A nanobody against a putative viral glutamine amidotransferase

Our target is a putative glutamine amidotransferase from Prokaryotic dsDNA virus sp.: MCGIVGYSSQDPKPNHFAILHNLIIESSVRGLHSYGYSFVKDDKLITRKYHELDDISFPVSDKIIYHNRYSTSGDYKNHKNNQPIHIDDMALVFNGVIDMRTKHQMEKAHNITMETDNDGEILIQRCGNDKELITRFVNDIKGSFAGIVLDSENKMFVIRNKKRPCWIFEYENATFIASTRDIFKRVDDTFEPTPIKAGVLYEL

The starting nanobody, numbered sequentially along its chain, is: QVQLVESGGGLVRTGGSLRLSCAASGSSVSIFMAKWYRQAPGLQREWIATIYKNGVTKYASSVEGRFTGSRENEETVYLYLNNLEPEDTAVYYCEVTILSRDATYWGQGTQVTVSS

The two are predicted to dock like this:
């Protein structure tokens, strides 16, 4: 099972990170996972990747995007293809399938040269951080998508198509994103998240 | 007004066990997340365990397998200290997050002393 979690606040507080840590616990299942998150510090986009949930300690930051992927094999230890997918000044975490073809077939079909084997890179290379291009791209794919973009200018976008859930929750001065309603409800049953509207890009 | 009290410390021999308690009191308090720390004389405070909302507990490598954290209820968490060694001698502190107060709280600490 794969999960995405996002955090955005103009005024980070310790309670926000308590909620964030509980969200990533509920986003994961028992077993071997690949974990990662991205954030911006001093105008630089930073991505960190892990094999153990216990190793994760979030920095104090305005915005964080996070991904976990369950794995039944040791291939999860190769961080190159795990998420966040970080190319130049842009990072992406997503659930879904953009393109199931081989790397070579994807490169030919999309007229790109890929640094990774991950189909999420197609979005980064075709769209960059352009909101209108991202919106059209996500609405035009045949596959499924729910994802969060963070760039080095500390801009954060979230979008899904109708084939993947993505939920949003406001708490005090913070916005949280998680893959499903149940992730939020398992953290606290008084939380009342709402689904994001499919096909609409939200800037956080 | 929230009060947070650690208890259960004491003197034990090497190989002994203790149960530490962290209890929050006040109107409508509920512990969202708790962390246990310890501080030996002359050293910096060391994180040792985190107890999440759902009861999942994460440990520092120095205590994993020997210490167990758990929830009693919404107001109280425990830290079970087993197979204690002299190096575990410290004041043990609890930090709790209470979302209804949008704050974290620390207790006064409870002393654990492990003799040879």
């Amino acid at each position: 099972m794969c999960g995405i979690v996002g955090y955005s606040s103009q005024d980070p507080k310790p309670n926000h990170f308590a909620i964030l840590h509980n969200l990533i616990i509920e986003s994961s299942v028992r077993g071997l996972h690949s974990y990662g998150y991205s954030f911006v510090k001093d105008d630089k986009l930073i991505t960190r990747k892990y094999h153990e949930l216990d190793d994760i300690s979030f920095p104090v930051s305005d915005k964080i995007i996070y991904h976990n992927r369950y794995s039944t094999s040791g291939d999860y230890k190769n961080h190159k293809n795990n998420q966040p997918i970080h190319i130049d000044d842009m990072a992406l975490v997503f659930n879904g399938v953009i393109d199931m073809r081989t790397k070579h077939q994807m490169e030919k079909a999309h007229n790109i040269t890929m640094e990774t084997d991950n189909d999420g890179e197609i979005l980064i290379q075709r769209c960059g951080n352009d909101k209108e291009l991202i919106t059209r791209f996500v609405n035009d794919i045949k596959g499924s998508f729910a994802g969060i973009v963070l760039d080095s200018e500390n801009k954060m976008f979230v979008i899904r198509n109708k084939k993947r859930p993505c939920w949003i929750f406001e708490y005090e001065n913070a916005t949280f994103i998680a893959s499903t309603r149940d992730i939020f409800k398992r953290v606290d049953d008084t939380f009342e998240p709402t689904p994001i509207k499919a096909g609409v890009l939200y800037e956080l | 007004q929230v009060q947070l009290v650690e208890s259960g410390g004491g003197l034990v021999r090497t190989g002994g066990s203790l149960r530490l308690s962290c209890a929050a009191s006040g109107s409508s308090v509920s512990i969202f997340m708790a962390k246990w720390y310890r501080q030996a004389p002359g050293l910096q405070r060391e994180w040792i365990a985190t107890i999440y909302k759902n009861g999942v507990t994460k440990y520092a490598s120095s205590v994993e397998g020997r210490f167990t954290g758990s929830r009693e209820n919404e107001e109280t968490v425990y830290l079970y200290l087993n197979n204690l060694e002299p190096e575990d001698t410290a004041v043990y502190y609890c930090e709790v997050t209470i979302l209804s107060r949008d704050a974290t709280y620390w207790g006064q600490g409870t002393q654990v002393t492990v003799s040879s």

Every structure and effect here comes from computation, and none has been confirmed by experiment.

We begin with M33Y + D102Y, whose predicted grip on the target loosens sharply. In the starting design, our baseline, Met33 of CDR1 rests against the target's Ala18, while Asp102 of CDR3 hydrogen-bonds to the target's Asn15. With tyrosine at both positions, the nanobody cannot be placed reliably. The rings may be too bulky, though we cannot blame either one separately.

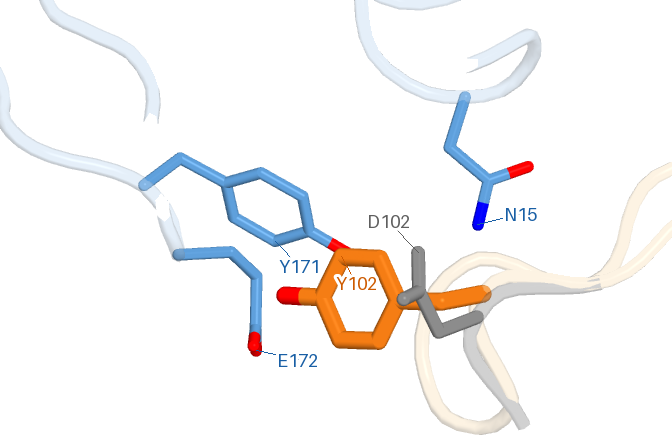
D102Y is laid onto the earlier pose, with the old side chain gray, the new one orange, and target residues Asn15, Tyr171 and Glu172 blue. Only one of the repeated predictions is pictured each time, with dashes for its possible hydrogen bonds; the text follows the consensus of the predictions, so the two can differ.

As a result of K53A + N54G in CDR2, predicted affinity decreases steeply. The baseline's Lys53 forms a salt bridge with the target's Asp188 and a backbone hydrogen bond to its Asn22. Next door, Asn54 hydrogen-bonds to the target's Glu26. Alanine and glycine offer no polar side chain to either acid, which may be why no dependable complex emerges.

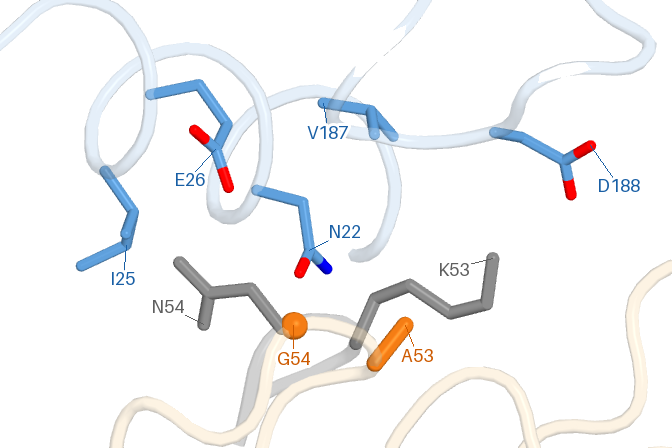
K53A + N54G is laid onto the earlier pose near target residues Asn22, Glu26 and Asp188.

After S28G + N54S, computed affinity is improved. Position 28 in CDR1 makes no lasting contact before or after, and the smaller Ser54 preserves the hydrogen bond to the target's Glu26. In CDR3, Leu99 gains a backbone hydrogen bond to the target's Asn15 but loses touch with its Phe191. These shifts give no clear explanation, and the pair goes forward together as our baseline.

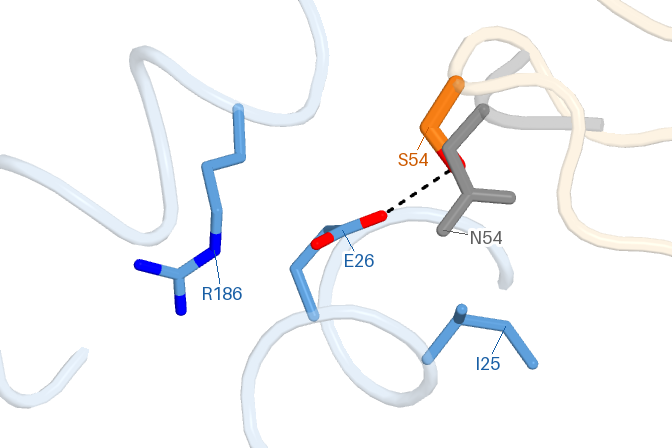
N54S is shown with target residues Ile25, Glu26 and Arg186.

With K53Y, modelled binding is greatly reduced. The baseline's lysine lies against the target's Val187 and pairs its charge with Asp188. Tyrosine is broad and neutral, and the variant has no trustworthy placement. Since this replacement comes alone, we can infer that the lysine matters, probably for its charge and slender shape.

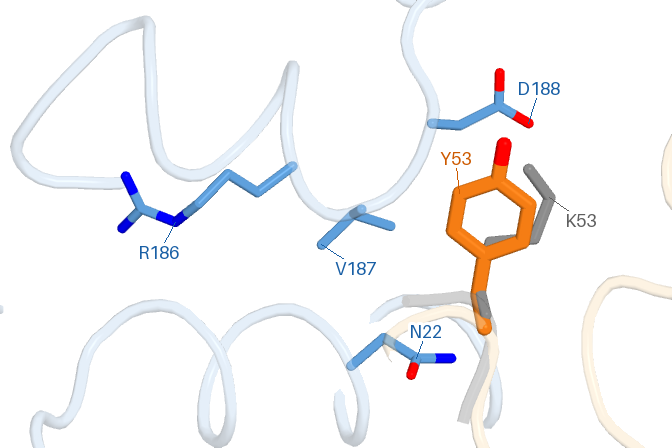
K53Y is shown with target residues Asn22, Val187 and Asp188.

S54R + D102R appears, in the prediction, to impair binding severely. The nanobody's Ser54 and Asp102 are short residues that hydrogen-bond to the target's Glu26 and Asn15, respectively. Arginine might seem attractive with the target's Glu26 and Glu172 nearby, yet the binding geometry becomes uncertain. Perhaps one or both sites cannot accommodate so long a cation.

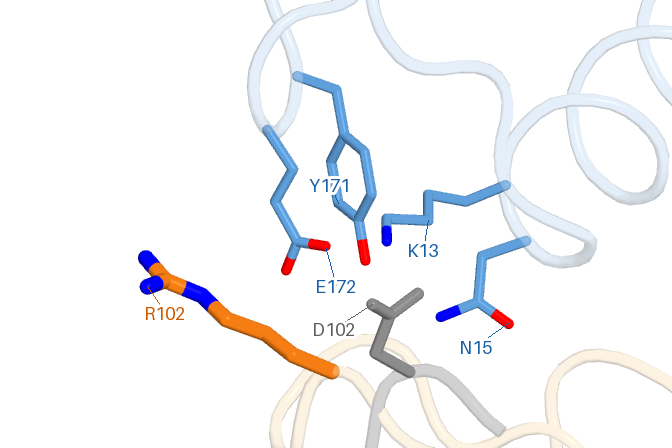
D102R is shown with target residues Lys13, Asn15 and Glu172.

The modelled grip of the Y59V + L99V variant is far looser. Tyr59 in CDR2 only grazes the target's Asp54, whereas Leu99 lies against the target's Asn15 and Ile19 and makes backbone hydrogen bonds to Asn15 and Tyr171. The variant yields no credible complex. Valine's shorter reach at 99 is a plausible cause, but losing the tyrosine could also disturb the nanobody itself.

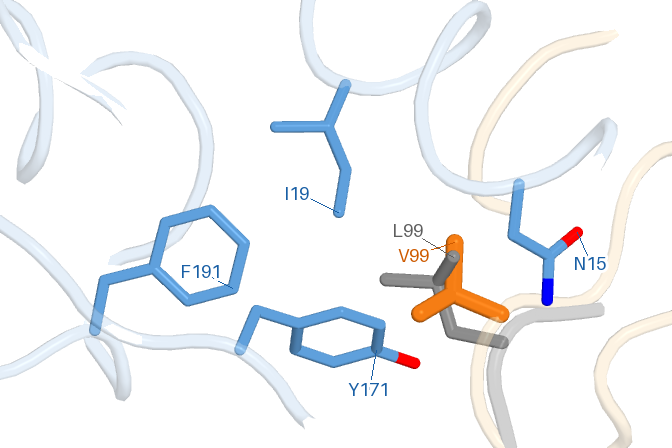
L99V is shown with target residues Asn15, Ile19, Tyr171 and Phe191.

With R101E, expected affinity increases. Neither arginine nor glutamate at this CDR3 position holds a steady contact with the target, so the contacts do not explain the gain. Reversing the charge might alter longer-range electrostatics or the shape of the loop. Glu101 joins the baseline.

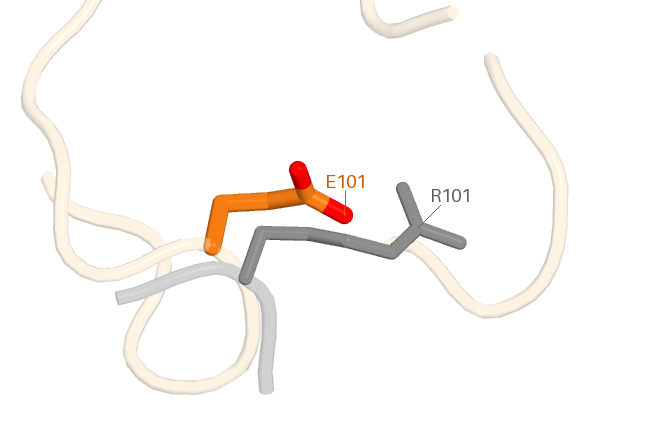
R101E is shown with no target residue close enough to draw.

Predicted affinity after K53D is much reduced. Where the nanobody's lysine makes a salt bridge to the target's Asp188, aspartate would present a like charge, and it is too short to cover the target's Val187 in the same way. No reliable arrangement is found. Alongside the alanine and tyrosine variants, this suggests a need for a long, positive side chain.

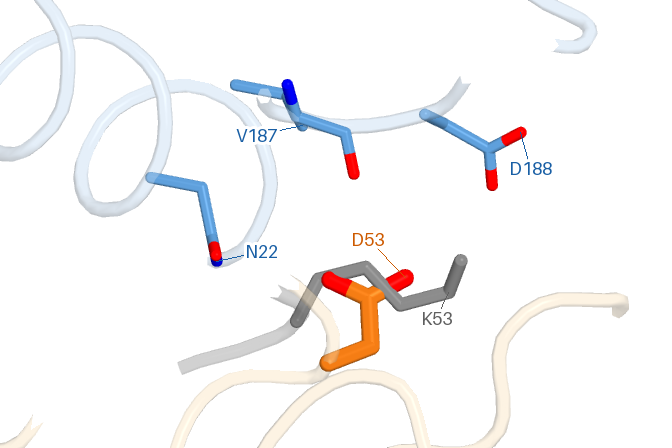
K53D is laid onto the earlier pose near target residues Asn22, Val187 and Asp188.

Binding after M33P is also predicted to fall a long way. The nanobody's Met33 reaches Ala18 on a target helix, and with proline there the complex is poorly defined. Proline lacks that reach and constrains the backbone, so it may also displace the neighboring Phe32, which covers the target's Ala18, Ile19, Asn22 and Val187.

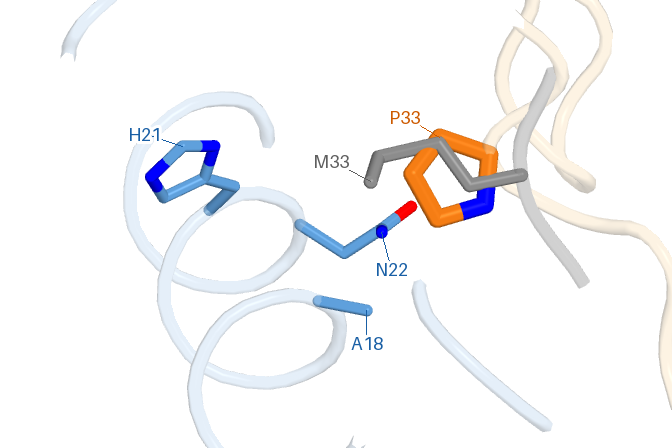
M33P is laid onto the earlier pose near target residues Ala18, His21 and Asn22.

Y52G appears to impair modelled binding. Tyr52 in CDR2 spreads its ring across His21, Asn22 and Ile25 of the target helix, while glycine merely brushes Asn22. Other nanobody residues find partners: Met33 meets the target's His21, Tyr37 hydrogen-bonds to its Asp55, and Trp47 touches its Asp54. But Leu99 comes away from the target's Ile19, and the new contacts apparently cannot make up for the missing ring.

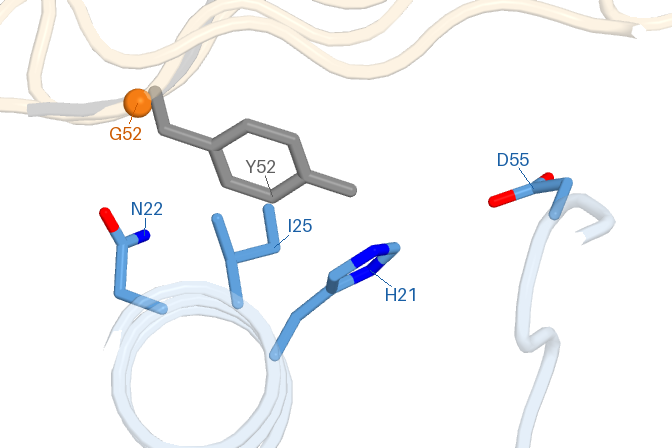
Y52G is shown with target residues His21, Asn22 and Ile25.

For Y52M + V56Y, the computed grip loosens drastically. In the baseline, both of these CDR2 residues lean on the target's Ile25. The variant trades a flat ring for a flexible chain and a compact valine for a large ring, and it cannot be positioned with confidence. Either replacement could spoil the fit around that helix.

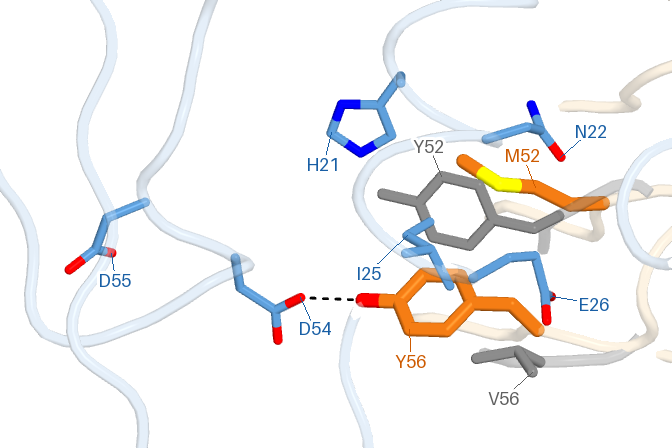
Y52M + V56Y is shown with target residues His21, Asn22, Ile25 and Glu26.

As a result of S54W + V56I, predicted affinity drops heavily. Tryptophan replaces the small hydroxyl group that bonds to the target's Glu26, and isoleucine enlarges the side chain touching the target's Ile25. Again the placement is unreliable. Like the earlier arginine, tryptophan may crowd nanobody position 54, although neither is tested alone.

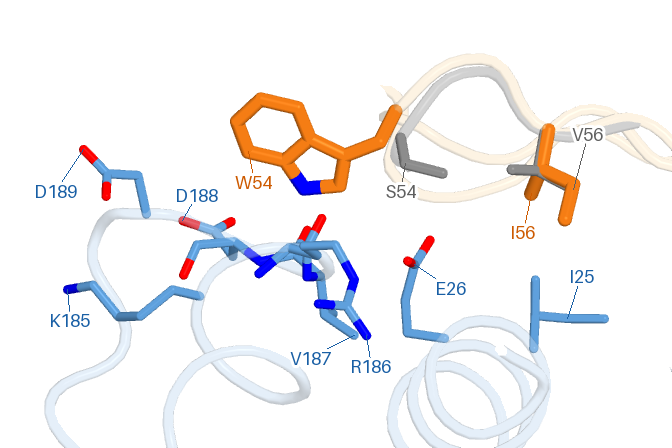
S54W + V56I is laid onto the earlier pose near target residues Ile25, Glu26 and Arg186.

Affinity after K58L + D102S is predicted to improve. Lys58 in CDR2 touches the target's Ile25, but leucine also reaches the target's Leu53 and Ile56, a hydrophobic patch well suited to it. Ser102 stays against the target's Lys13 and gives up the aspartate's contacts with Asn15.

Elsewhere, the nanobody's Trp47 settles against the target's Asp54, Lys53 hydrogen-bonds to the backbone of the target's Val187, and Leu99 shifts its packing from the target's Asn15 to Tyr171. Ser54 loses its bond to the target's Glu26. The hydrophobic fit is an appealing explanation, but the two replacements share the credit and both enter the baseline.

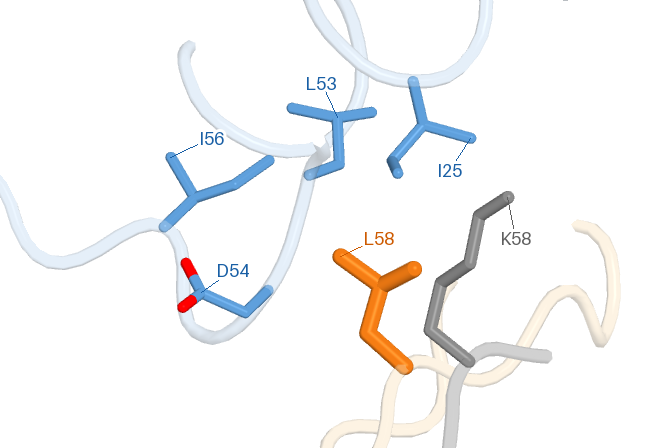
K58L is shown with target residues Ile25, Leu53, Asp54 and Ile56.

After Y52M + L99M, modelled binding is much weaker. Both methionines keep their predecessors' partners, including the target's His21, Asn22 and Ile25 for position 52, and Ile19, Tyr171 and Phe191 for position 99. The nanobody's Met33 even gains the target's His21, and Ser54 regains its bond to Glu26. However, Lys53 loses its bond to the target's Val187, and Leu58 leaves the target's Ile56. Flexible chains may fit less snugly, but the contacts hardly account for so large a drop.

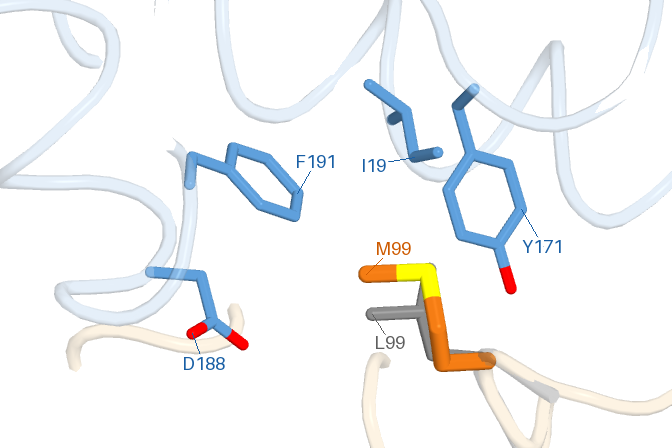
L99M is shown with target residues Ile19, Tyr171 and Phe191.

The gentler pair Y52F + L99I appears to impair predicted binding too. Removing a hydroxyl and moving a branch leaves both residues with the same partners. The nanobody's Phe32 picks up the target's Phe191, and Ser54 bonds to the target's Glu26. Yet the Lys53 bond to the target's Val187 and the Leu58 contact with its Ile56 disappear again, suggesting that small changes in shape affect how the whole nanobody sits.

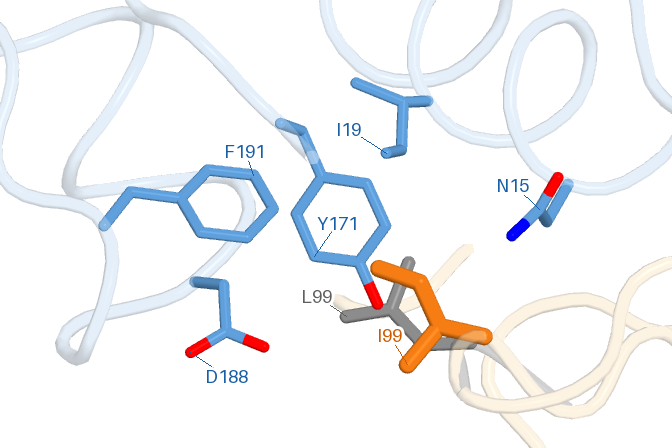
L99I is shown with target residues Asn15, Ile19, Tyr171 and Phe191.

The predicted grip of the E101R variant loosens greatly. The nanobody's Glu101 just skims the target's Asn15, and the restored arginine has no stable partner. Ser102 gains a hydrogen bond to the target's Glu172, but Trp47, Lys53 and Leu58 lose contacts with the target's Asp54, Val187 and Ile56, respectively. Glutamate thus beats arginine in two backgrounds, presumably through an indirect effect.

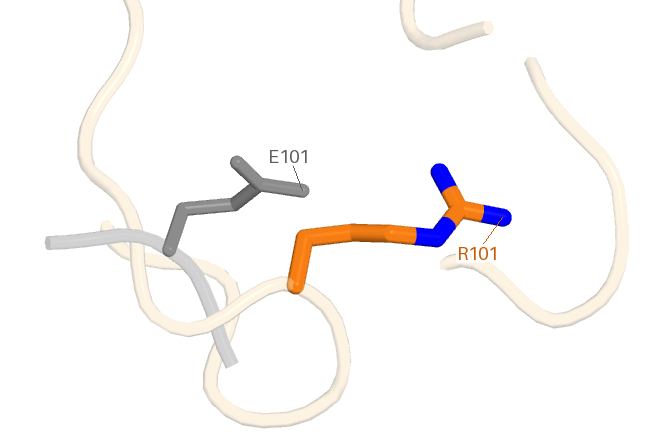
E101R is shown without target residues, as none lies close enough.

With L58V + L99I, computed affinity decreases. The shorter Val58 touches the target's Asp54 instead of its Ile25, Leu53 and Ile56, while Ile99 keeps the leucine's partners. As in the other Ile99 variant, Phe32 gains the target's Phe191, Ser54 bonds to its Glu26, and Lys53 loses the bond to its Val187. Leaving the hydrophobic patch probably costs something, though isoleucine may contribute.

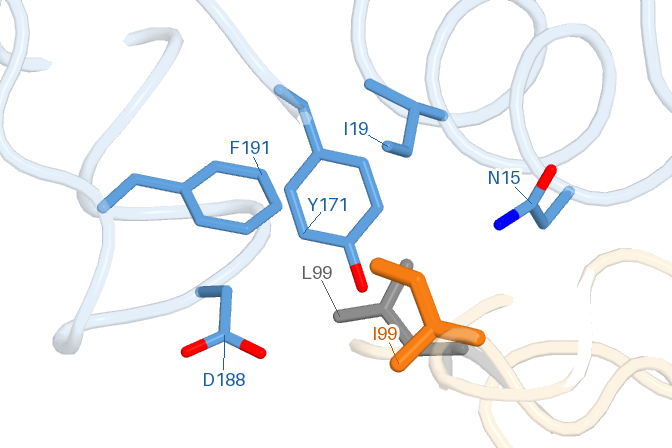
L99I, here paired with L58V, is shown with target residues Asn15, Ile19, Tyr171 and Phe191.

Our best design therefore carries S28G + N54S + K58L + R101E + D102S. It has a confidently modelled interface and is predicted to bind far better than the start: QVQLVESGGGLVRTGGSLRLSCAASGSGVSIFMAKWYRQAPGLQREWIATIYKSGVTLYASSVEGRFTGSRENEETVYLYLNNLEPEDTAVYYCEVTILSESATYWGQGTQVTVSS

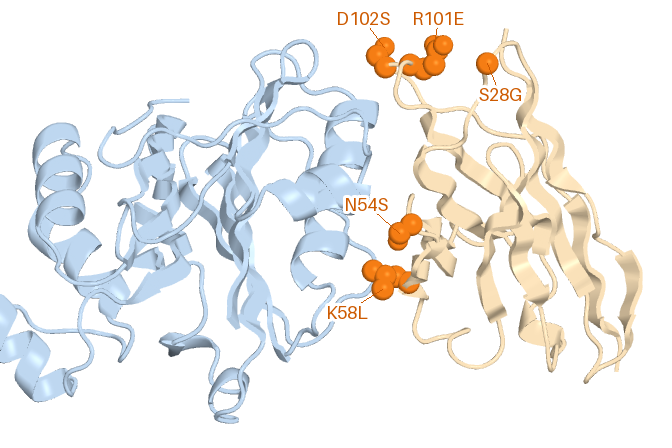
The whole final complex shows the target in pale blue, the nanobody in pale orange, and side chains that differ from the start as orange spheres.

So what does this target want? The predictions favor covering its helix from Ala18 to Ile25 with the nanobody's Phe32, Met33, Tyr52 and a compact Val56. They favor lysine at 53, paired with the target's Asp188, and leucine on either side of the interface: Leu58 against the target's Ile25, Leu53 and Ile56, and Leu99 against its Ile19, Tyr171 and Phe191, secured by backbone hydrogen bonds. Small polar residues suit nanobody positions 54 and 102, and glutamate suits 101 despite scarcely meeting the target.

The predictions argue against proline at 33, glycine at 52, tyrosine or aspartate at 53, and arginine at 101. Less certainly, because the replacements come in pairs, they discourage added bulk at 54, 56 and 102, a shorter chain at 58, and even close substitutes for Tyr52 and Leu99.